# A minibinder for Arabidopsis FAD synthetase 1

This site on chloroplastic FAD synthetase 1 (RIBF1) from Arabidopsis thaliana mixes aromatic and aliphatic side chains with lysines, arginines and exposed loop backbone. A binder has to cover the oily surface without stranding polar groups away from water. Everything said here about binding is inferred from computed structures, with no measurement behind it.

Target sequence: AEGLSPVAGGIVALGKFDALHIGHRELAIQAARIGTPYLLSFVGLAEVLGWKPRAPIVAKCDRKRVLSSWASYCGNIAPVEFEIEFASVRHLNPQQFVEKLSRELRVCGVVAGENYRFGYRASGDASELVRLCKDFGISAYIINSVMDKNQVSVNTEEEDSKSKERGQVSSTRVRHALAAGDVRYVTELLGRPHRVISRTRTQDLTSKRGRISLQTSSLLNLPPGNGVYKACSLIVGDKHPISCKVIVDTSNLYIETEEERFHNSDESQEFQLLGIEFG

Starting 81-residue binder: SPELRDLVQEYMELAEELRKLAKETGDELLKQAAEKISEAIDLLTRAYEIDGGDWELFDLVYEAMQLLDEAKRLIEQAVKT

Predicted starting complex, target first:
Amino acid sequence: AEGLSPVAGGIVALGKFDALHIGHRELAIQAARIGTPYLLSFVGLAEVLGWKPRAPIVAKCDRKRVLSSWASYCGNIAPVEFEIEFASVRHLNPQQFVEKLSRELRVCGVVAGENYRFGYRASGDASELVRLCKDFGISAYIINSVMDKNQVSVNTEEEDSKSKERGQVSSTRVRHALAAGDVRYVTELLGRPHRVISRTRTQDLTSKRGRISLQTSSLLNLPPGNGVYKACSLIVGDKHPISCKVIVDTSNLYIETEEERFHNSDESQEFQLLGIEFG
Amino acid sequence: SPELRDLVQEYMELAEELRKLAKETGDELLKQAAEKISEAIDLLTRAYEIDGGDWELFDLVYEAMQLLDEAKRLIEQAVKT
């Protein structure tokens, strides 16, 4: 019908989907059990605040791949991300925001975590979301936080006395685990290996005795902390992943592999996207 | 656009200078200004570290900016006296 938004009739997951971690995946799964799943993301917050945005956990160009990988959990329907400029909603109180969801965006339902806050001054909480959604005739489902119960404390498994310091899966925990170089823990929090994307000049892909050198400034998302990572994969286009060792330092990222065929990439492109999976 | 940690560092230095001046002069307005700047720094530090959504981050930064505006007014008032 006329005037329909891209998310009309859908079930939108509400939250901050910077990491697309297993907690975010759970919201999408629950939305998919109810109807057509969407993630509603806000963009432009750093510009509203007048500051430089932080490096994203997931490269923008890689988000669709991650969401597509959730299709098997979501009834073979990959959730779709819908973006709203934060500047356009930052002044709305909770009722006005739910009114927008109902009357402008025409969603059928929402899914949110138990700690969800929304609206001007973050004045709305999960219970108010449920109440307001009922008032506006849309369904609301509050999902318990996903906990990392079976694996890792912030530290290694060797610190068994600290294993009960496990907390909610969160983007902050992902960022801290990345900074610590704990890529195994990052994999558990994300439900996938962390993939770093580099926009790399084709001429820089030439291996010198099995080593490629990249500047960290070419990375599109957050790398793990300085260190040596022995169980990595290099992804060039649609080719088979290549096993490699990756050395991360402040200014450079070095990729070492025994295979040389991948470094003869298509010279017709000045730049290529390079995927580096850790763990 | 400035990074959040650069802003925090700048305000920490200002608050320290204001405390020093307040002690030297006995000026209660400068003391109050330093306290408000310190509270703003705490909010900005939490904004950098919290795992909250866009609304929560915006609210913390907005409140910090209001405290900084109040500190500015206190400093201006102290200078006039």

The binder's third helix supplies much of the starting interface. Trp55 sits among target Phe42, Phe86, Val89 and Phe118, while Phe58 lies against target Leu45, Val48, Leu49, Phe86 and Arg90. Binder Asp54 and Asp59 form salt bridges with target Lys16 and Arg121, respectively. Each design edits the parent sequence, meaning the best binder so far.

## Helix 3 and the loop before it

The predicted interaction of the F58L, D59Q, Y62F variant loses strength against the parent sequence, which stays. The edits shrink residue 58, remove the charge paired with target Arg121 and strip a hydroxyl from residue 62. Losing the salt bridge may matter, but the modelled placement is too uncertain to show new contacts.

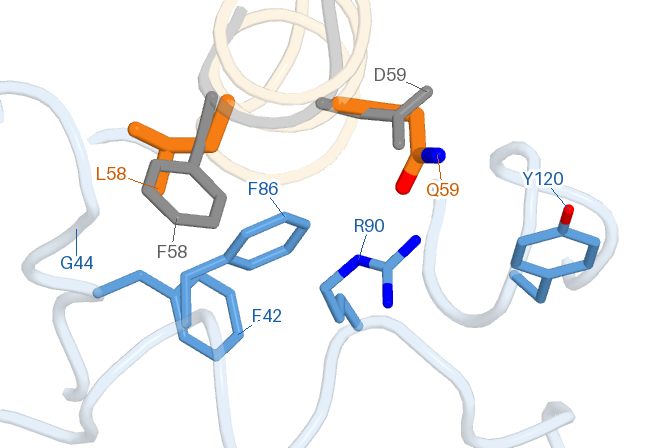
F58L and D59Q near target Phe86, Arg90 and Tyr120, with the old binder laid onto the new pose (old side chains gray, new orange, target blue). Dashes in these pictures mark polar contacts in a single prediction; the discussion ignores those that don't recur across predictions.

Next to the parent sequence, the G52E, F58L, Y62F variant is predicted to bind about equally well and is not kept. Where Gly52 grazed target Lys16, Glu52 hydrogen-bonds to target Ser170 and Thr172, and Phe62 now rests on target Arg121. The smaller Leu58 loses target Leu45 and Leu49, so gains and losses may cancel.

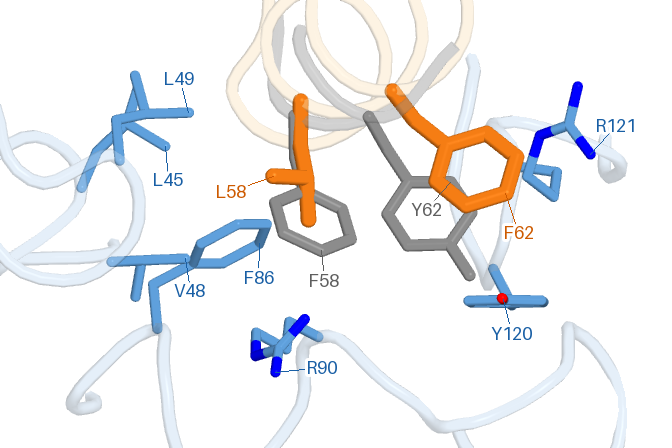
F58L and Y62F with target Val48, Phe86, Arg90 and Arg121.

The binder bearing Y62E outperforms the parent sequence in prediction and replaces it. Tyr62 only brushed target Tyr120, whereas Glu62 hydrogen-bonds to it. Binder Phe58 also reaches that ring, while Trp55 leaves it and bonds to the backbone of target Arg90. A carboxylate is a good hydrogen-bond acceptor, which plausibly helps alongside these shifts.

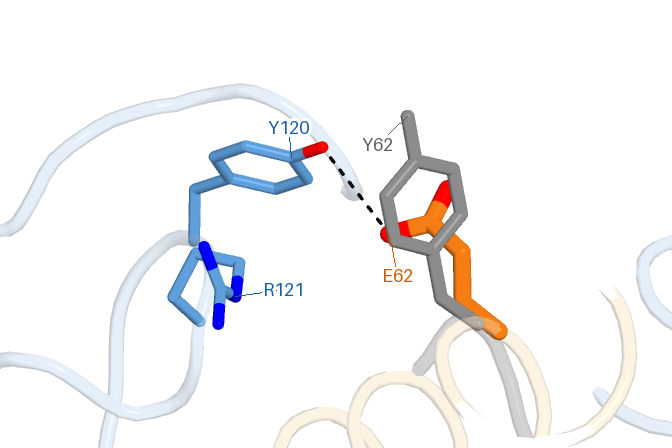
Y62E beside target Tyr120 and Arg121.

There is reason to expect that F58L, E62F and Q66E together make binding neither stronger nor weaker, so the parent sequence stands. Leu58 retains only target Phe86 and Arg90, and neither Phe62 nor Glu66 finds a lasting partner. New contacts between the binder's N-terminus and target Trp51 and Lys52 may compensate.

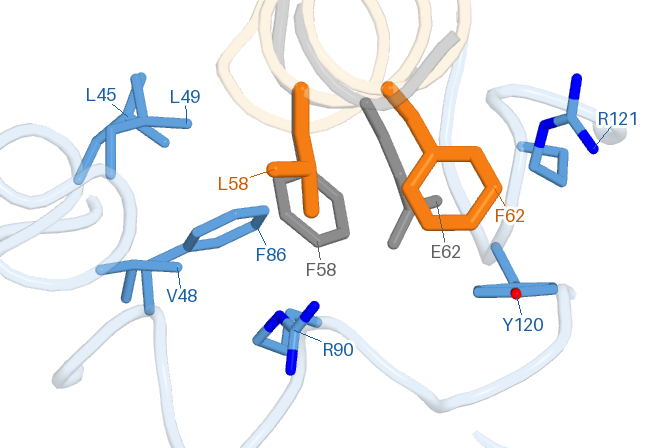
F58L and E62F with target Phe86, Arg90 and Tyr120.

With F58I and E62F, the modelled interaction loses strength, and the design is dropped. Ile58, branched close to the backbone, holds target Leu49 and Phe86 but loses Val48, Arg90 and Tyr120. Phe62 leans on target Arg90, which apparently does not repay the lost packing and hydrogen bond.

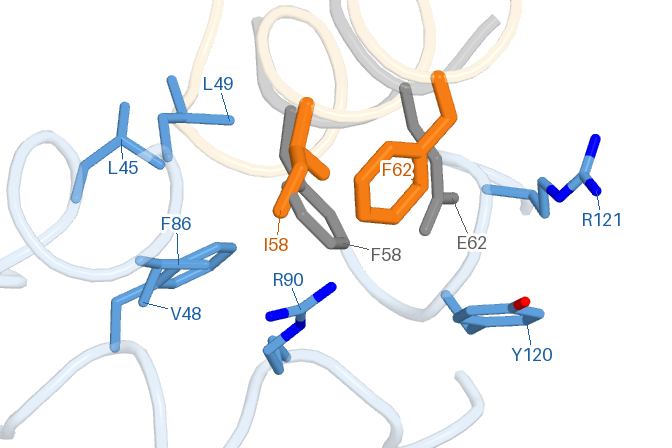
F58I and E62F with target Leu49, Phe86, Arg90 and Tyr120.

Next to the parent sequence, the T45W, F58L, E62F variant is predicted to bind worse and is set aside. Binder residue 45, in helix 2, has no stable target contact before or after. Leu58 keeps most of the phenylalanine's partners, but residues 58 and 62 both lose target Tyr120, and Phe62 merely skims target Arg90. The lack of any compensating contact may explain the decline.

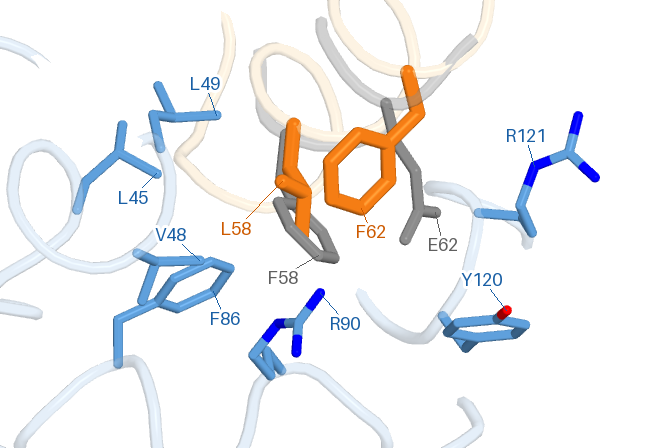
F58L and E62F among target Val48, Leu49, Phe86 and Arg90.

The binder bearing P2L, F58L and E62F is computed to perform like the parent sequence, which remains. Leu58 keeps just target Phe86 and Arg90, and residue 62 trades its hydrogen bond for a glancing touch on target Arg121. Leu2 brushes target Gly50 to Lys52, where proline had no regular contact, and binder Ser1 meets target Lys52, perhaps offsetting the losses.

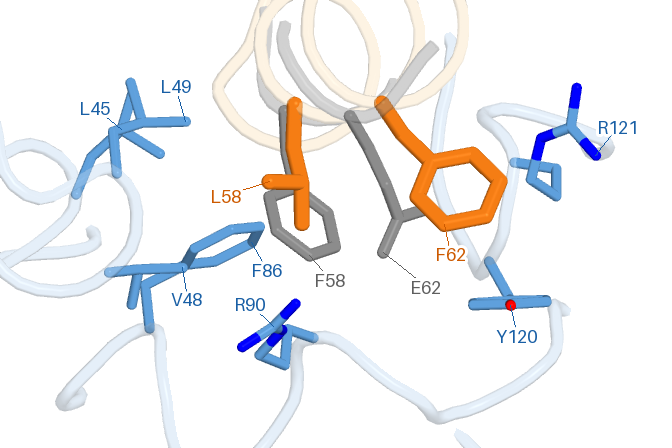
F58L and E62F near target Phe86, Arg90 and Arg121.

There is reason to expect that L57I, F58L and E62F make binding slightly stronger, and all are carried forward. Ile57 touches target Leu45 as leucine did. Leu58 covers target Val48, Phe86 and Arg90, Phe62 exchanges the hydrogen bond for packing against target Arg121, and binder Glu3 gains target Lys52. Isoleucine may subtly reseat the helix, though its own contacts do not explain the gain.

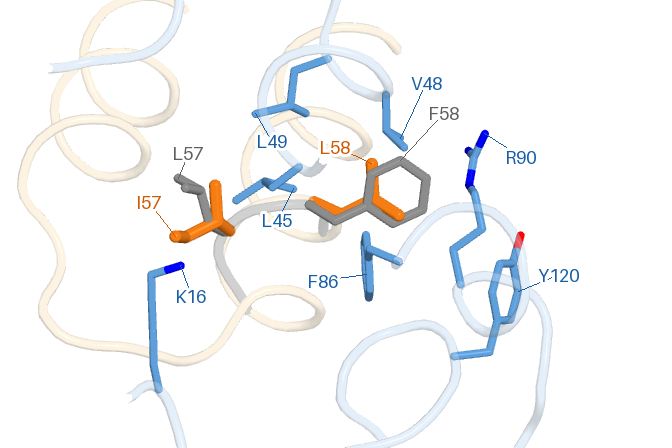
L57I and F58L with target Lys16, Leu45, Val48 and Phe86.

## The N-terminus and the target's Trp51 loop

The predicted interaction of the S1K, D6E variant gains a little strength, making it the parent sequence. Ser1 hardly reached target Lys52, whereas Lys1 lies against target Trp51 and Lys52, and binder Pro2 forms a backbone hydrogen bond with the latter. Lysine's long carbon chain suits an indole face. Residue 6 has no persistent contact either way, so Lys1 is the likelier contributor, although it is not tested alone.

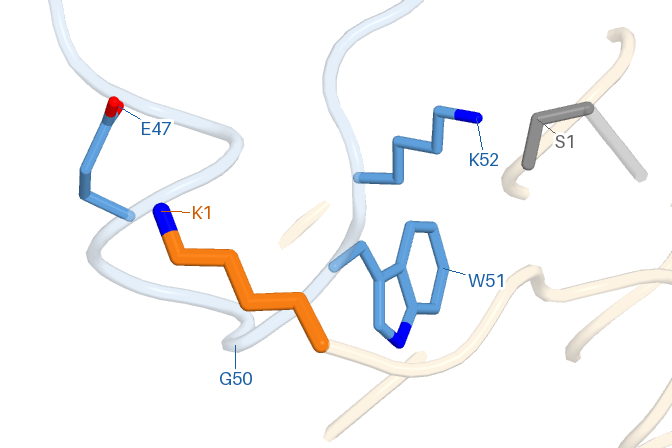
S1K near target Trp51 and Lys52, with the old binder laid onto the new pose.

Next to the parent sequence, the K1S, E6D, I57L variant is expected to bind worse, so these reversions are discarded. Ser1 still meets target Trp51 and Lys52, and Asp6 finds no partner. Leu57 keeps target Leu45 but lacks the contact with target Lys16 that Ile57 makes in this parent. That hints at a role for side-chain shape at 57, without separating the edits.

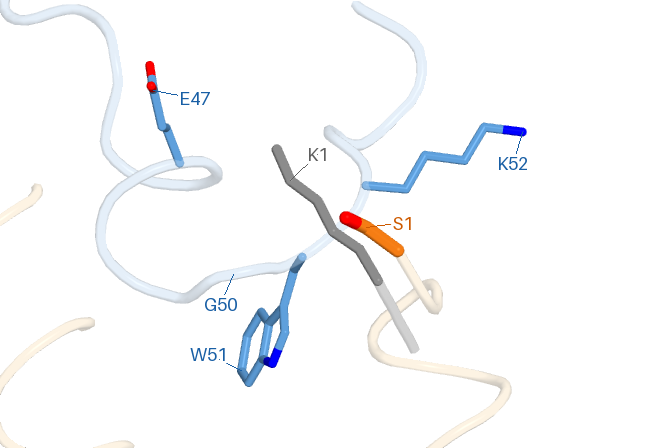
K1S beside target Glu47, Trp51 and Lys52.

## The target's Tyr116 to Tyr120 loop

The binder bearing G53T and F62M outperforms the parent sequence in prediction and takes its place. Gly53 only grazed target Lys16, but Thr53 presses against target Tyr116 and hydrogen-bonds to the backbone of target Arg117. Threonine's methyl and hydroxyl suit this double role. Flexible Met62 settles on target Tyr120, where phenylalanine lay on Arg121. Either edit, or both, could account for the gain.

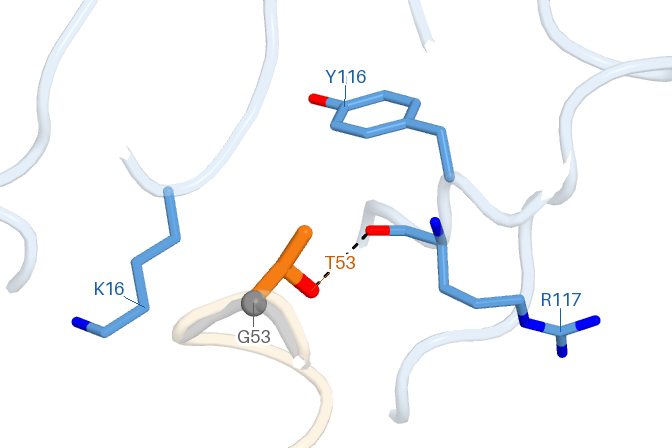
G53T with target Lys16, Tyr116 and Arg117.

## Along the helices and N-terminus

There is reason to expect that E63Q makes binding neither stronger nor weaker, and it is not retained. Neither the acid nor the amide engages the target from this helix 3 position, so its charge probably matters little.

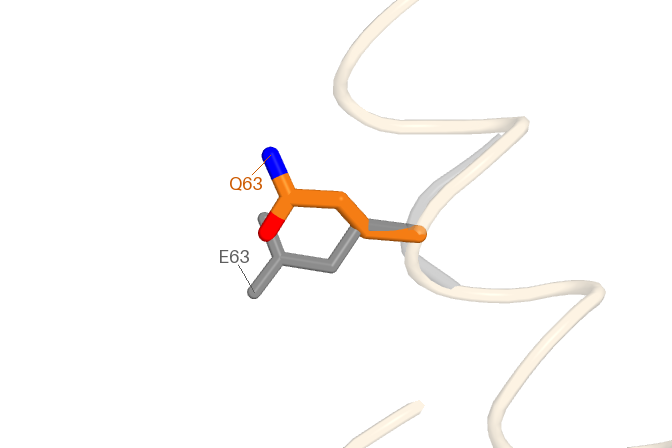
E63Q, with no target residue near enough to draw.

The modelled interaction of the E3S, V61A variant keeps the strength of the parent sequence, which stays. Ser3 still touches target Lys52 but cannot form the glutamate's salt bridge. Ala61 keeps target Trp51 and loses Leu49. Both lost contacts appear dispensable in this setting.

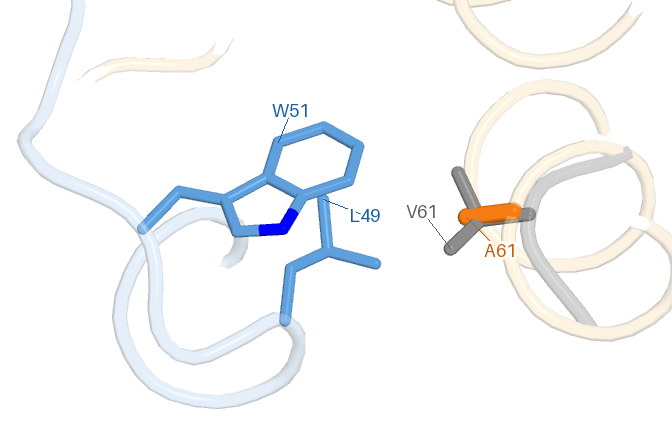
V61A beside target Leu49 and Trp51.

Next to the parent sequence, the K1R, Q9E variant is predicted to bind about equally well and is not adopted. Lys1 forms a salt bridge with target Glu47 and lies on Trp51. Arg1 instead spreads over target Glu47, Gly50, Trp51 and Lys52 without the bridge, possibly an even trade. Binder residue 9, in helix 1, stays out of regular contact.

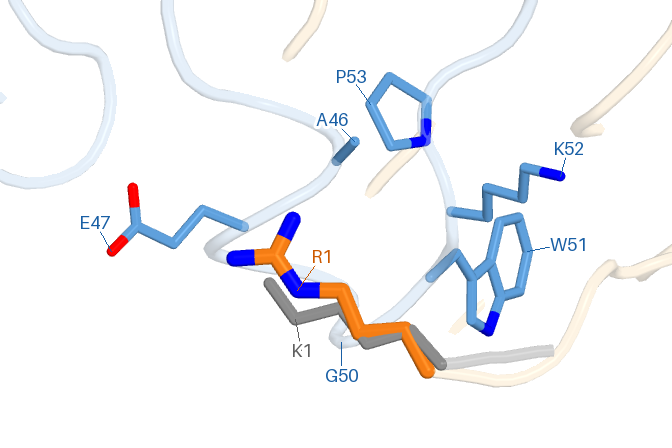
K1R with target Glu47, Gly50, Trp51 and Lys52.

The binder bearing Q66E is computed to perform like the parent sequence, which is retained. Gln66 had no consistent partner, whereas Glu66 forms a salt bridge with target Arg121. Elsewhere, some packing on target Trp51 and Ala122 disappears. Those losses, or competition from water, may cancel the benefit of the ion pair.

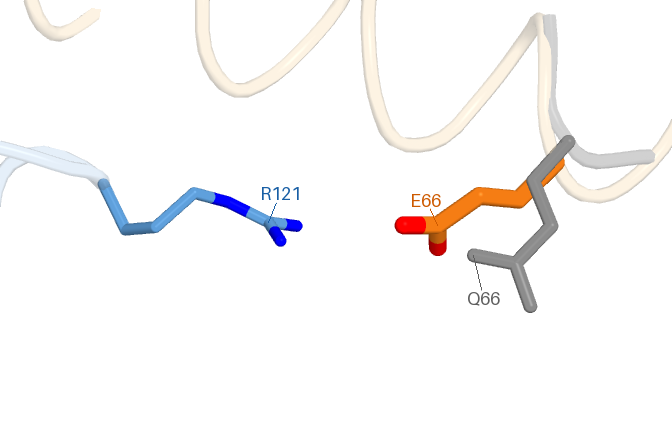
Q66E beside target Arg121.

There is reason to expect that K36L and T45L leave binding about as strong as before, and neither is kept. These helix 2 positions make no sustained target contact in either form, so the added hydrophobic surface presumably has nothing on the target to cover.

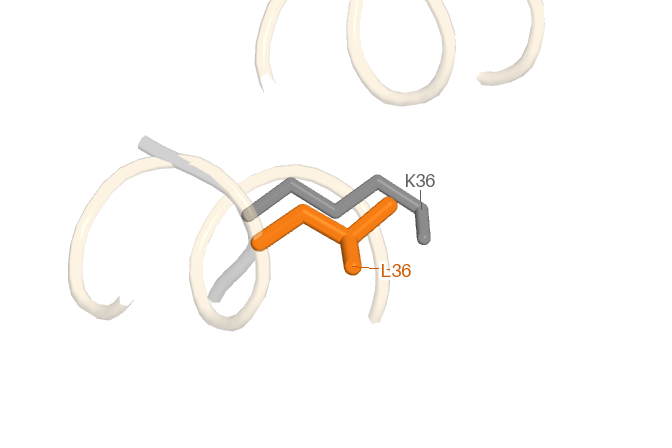
K36L, with no target residue within drawing range.

## The whole interface

The best design comes from the G53T, F62M step and differs from the start by S1K, D6E, G53T, L57I, F58L and Y62M. It is predicted to bind far better than the starting binder, with moderate confidence in the modelled interface.

Final sequence: KPELRELVQEYMELAEELRKLAKETGDELLKQAAEKISEAIDLLTRAYEIDGTDWEILDLVMEAMQLLDEAKRLIEQAVKT

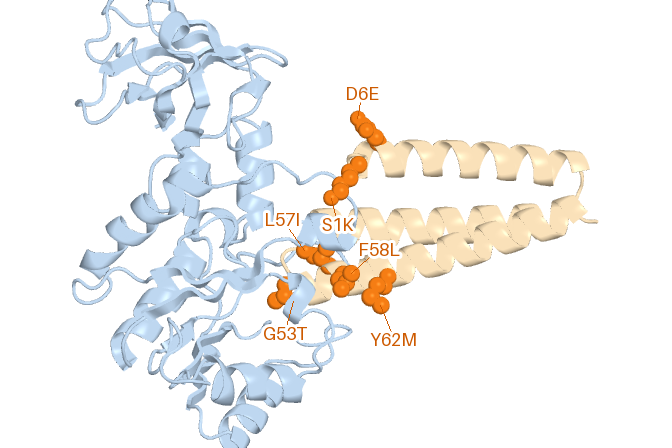
The final complex, with the target pale blue, the binder pale orange and side chains that differ from the start as orange spheres.

The predictions favor a hydrophobic face on binder helix 3: tryptophan at 55 among the target's phenylalanines, isoleucine at 57 against target Lys16 and Leu45, and leucine at 58 against target Val48, Phe86 and Arg90. Binder Asp54 and Asp59 flank this face and pair with target Lys16 and Arg121. Trp55 and Asp54 are never edited, so their importance is inferred from contacts alone.

Around that core, the favored binder has a small hydrogen-bonding side chain at 53 and a long basic one at 1, reaching target Trp51. At 62 it engages target Tyr120, through glutamate or, in company with binder Thr53, methionine.

The predictions argue against giving up packing at 58 and the hydrogen bond at 62 without gaining contacts elsewhere and, more tentatively, against neutralizing Asp59 or returning 57 to leucine. They give no reason to add hydrophobic bulk at binder positions 36 and 45, or an extra salt bridge at 66.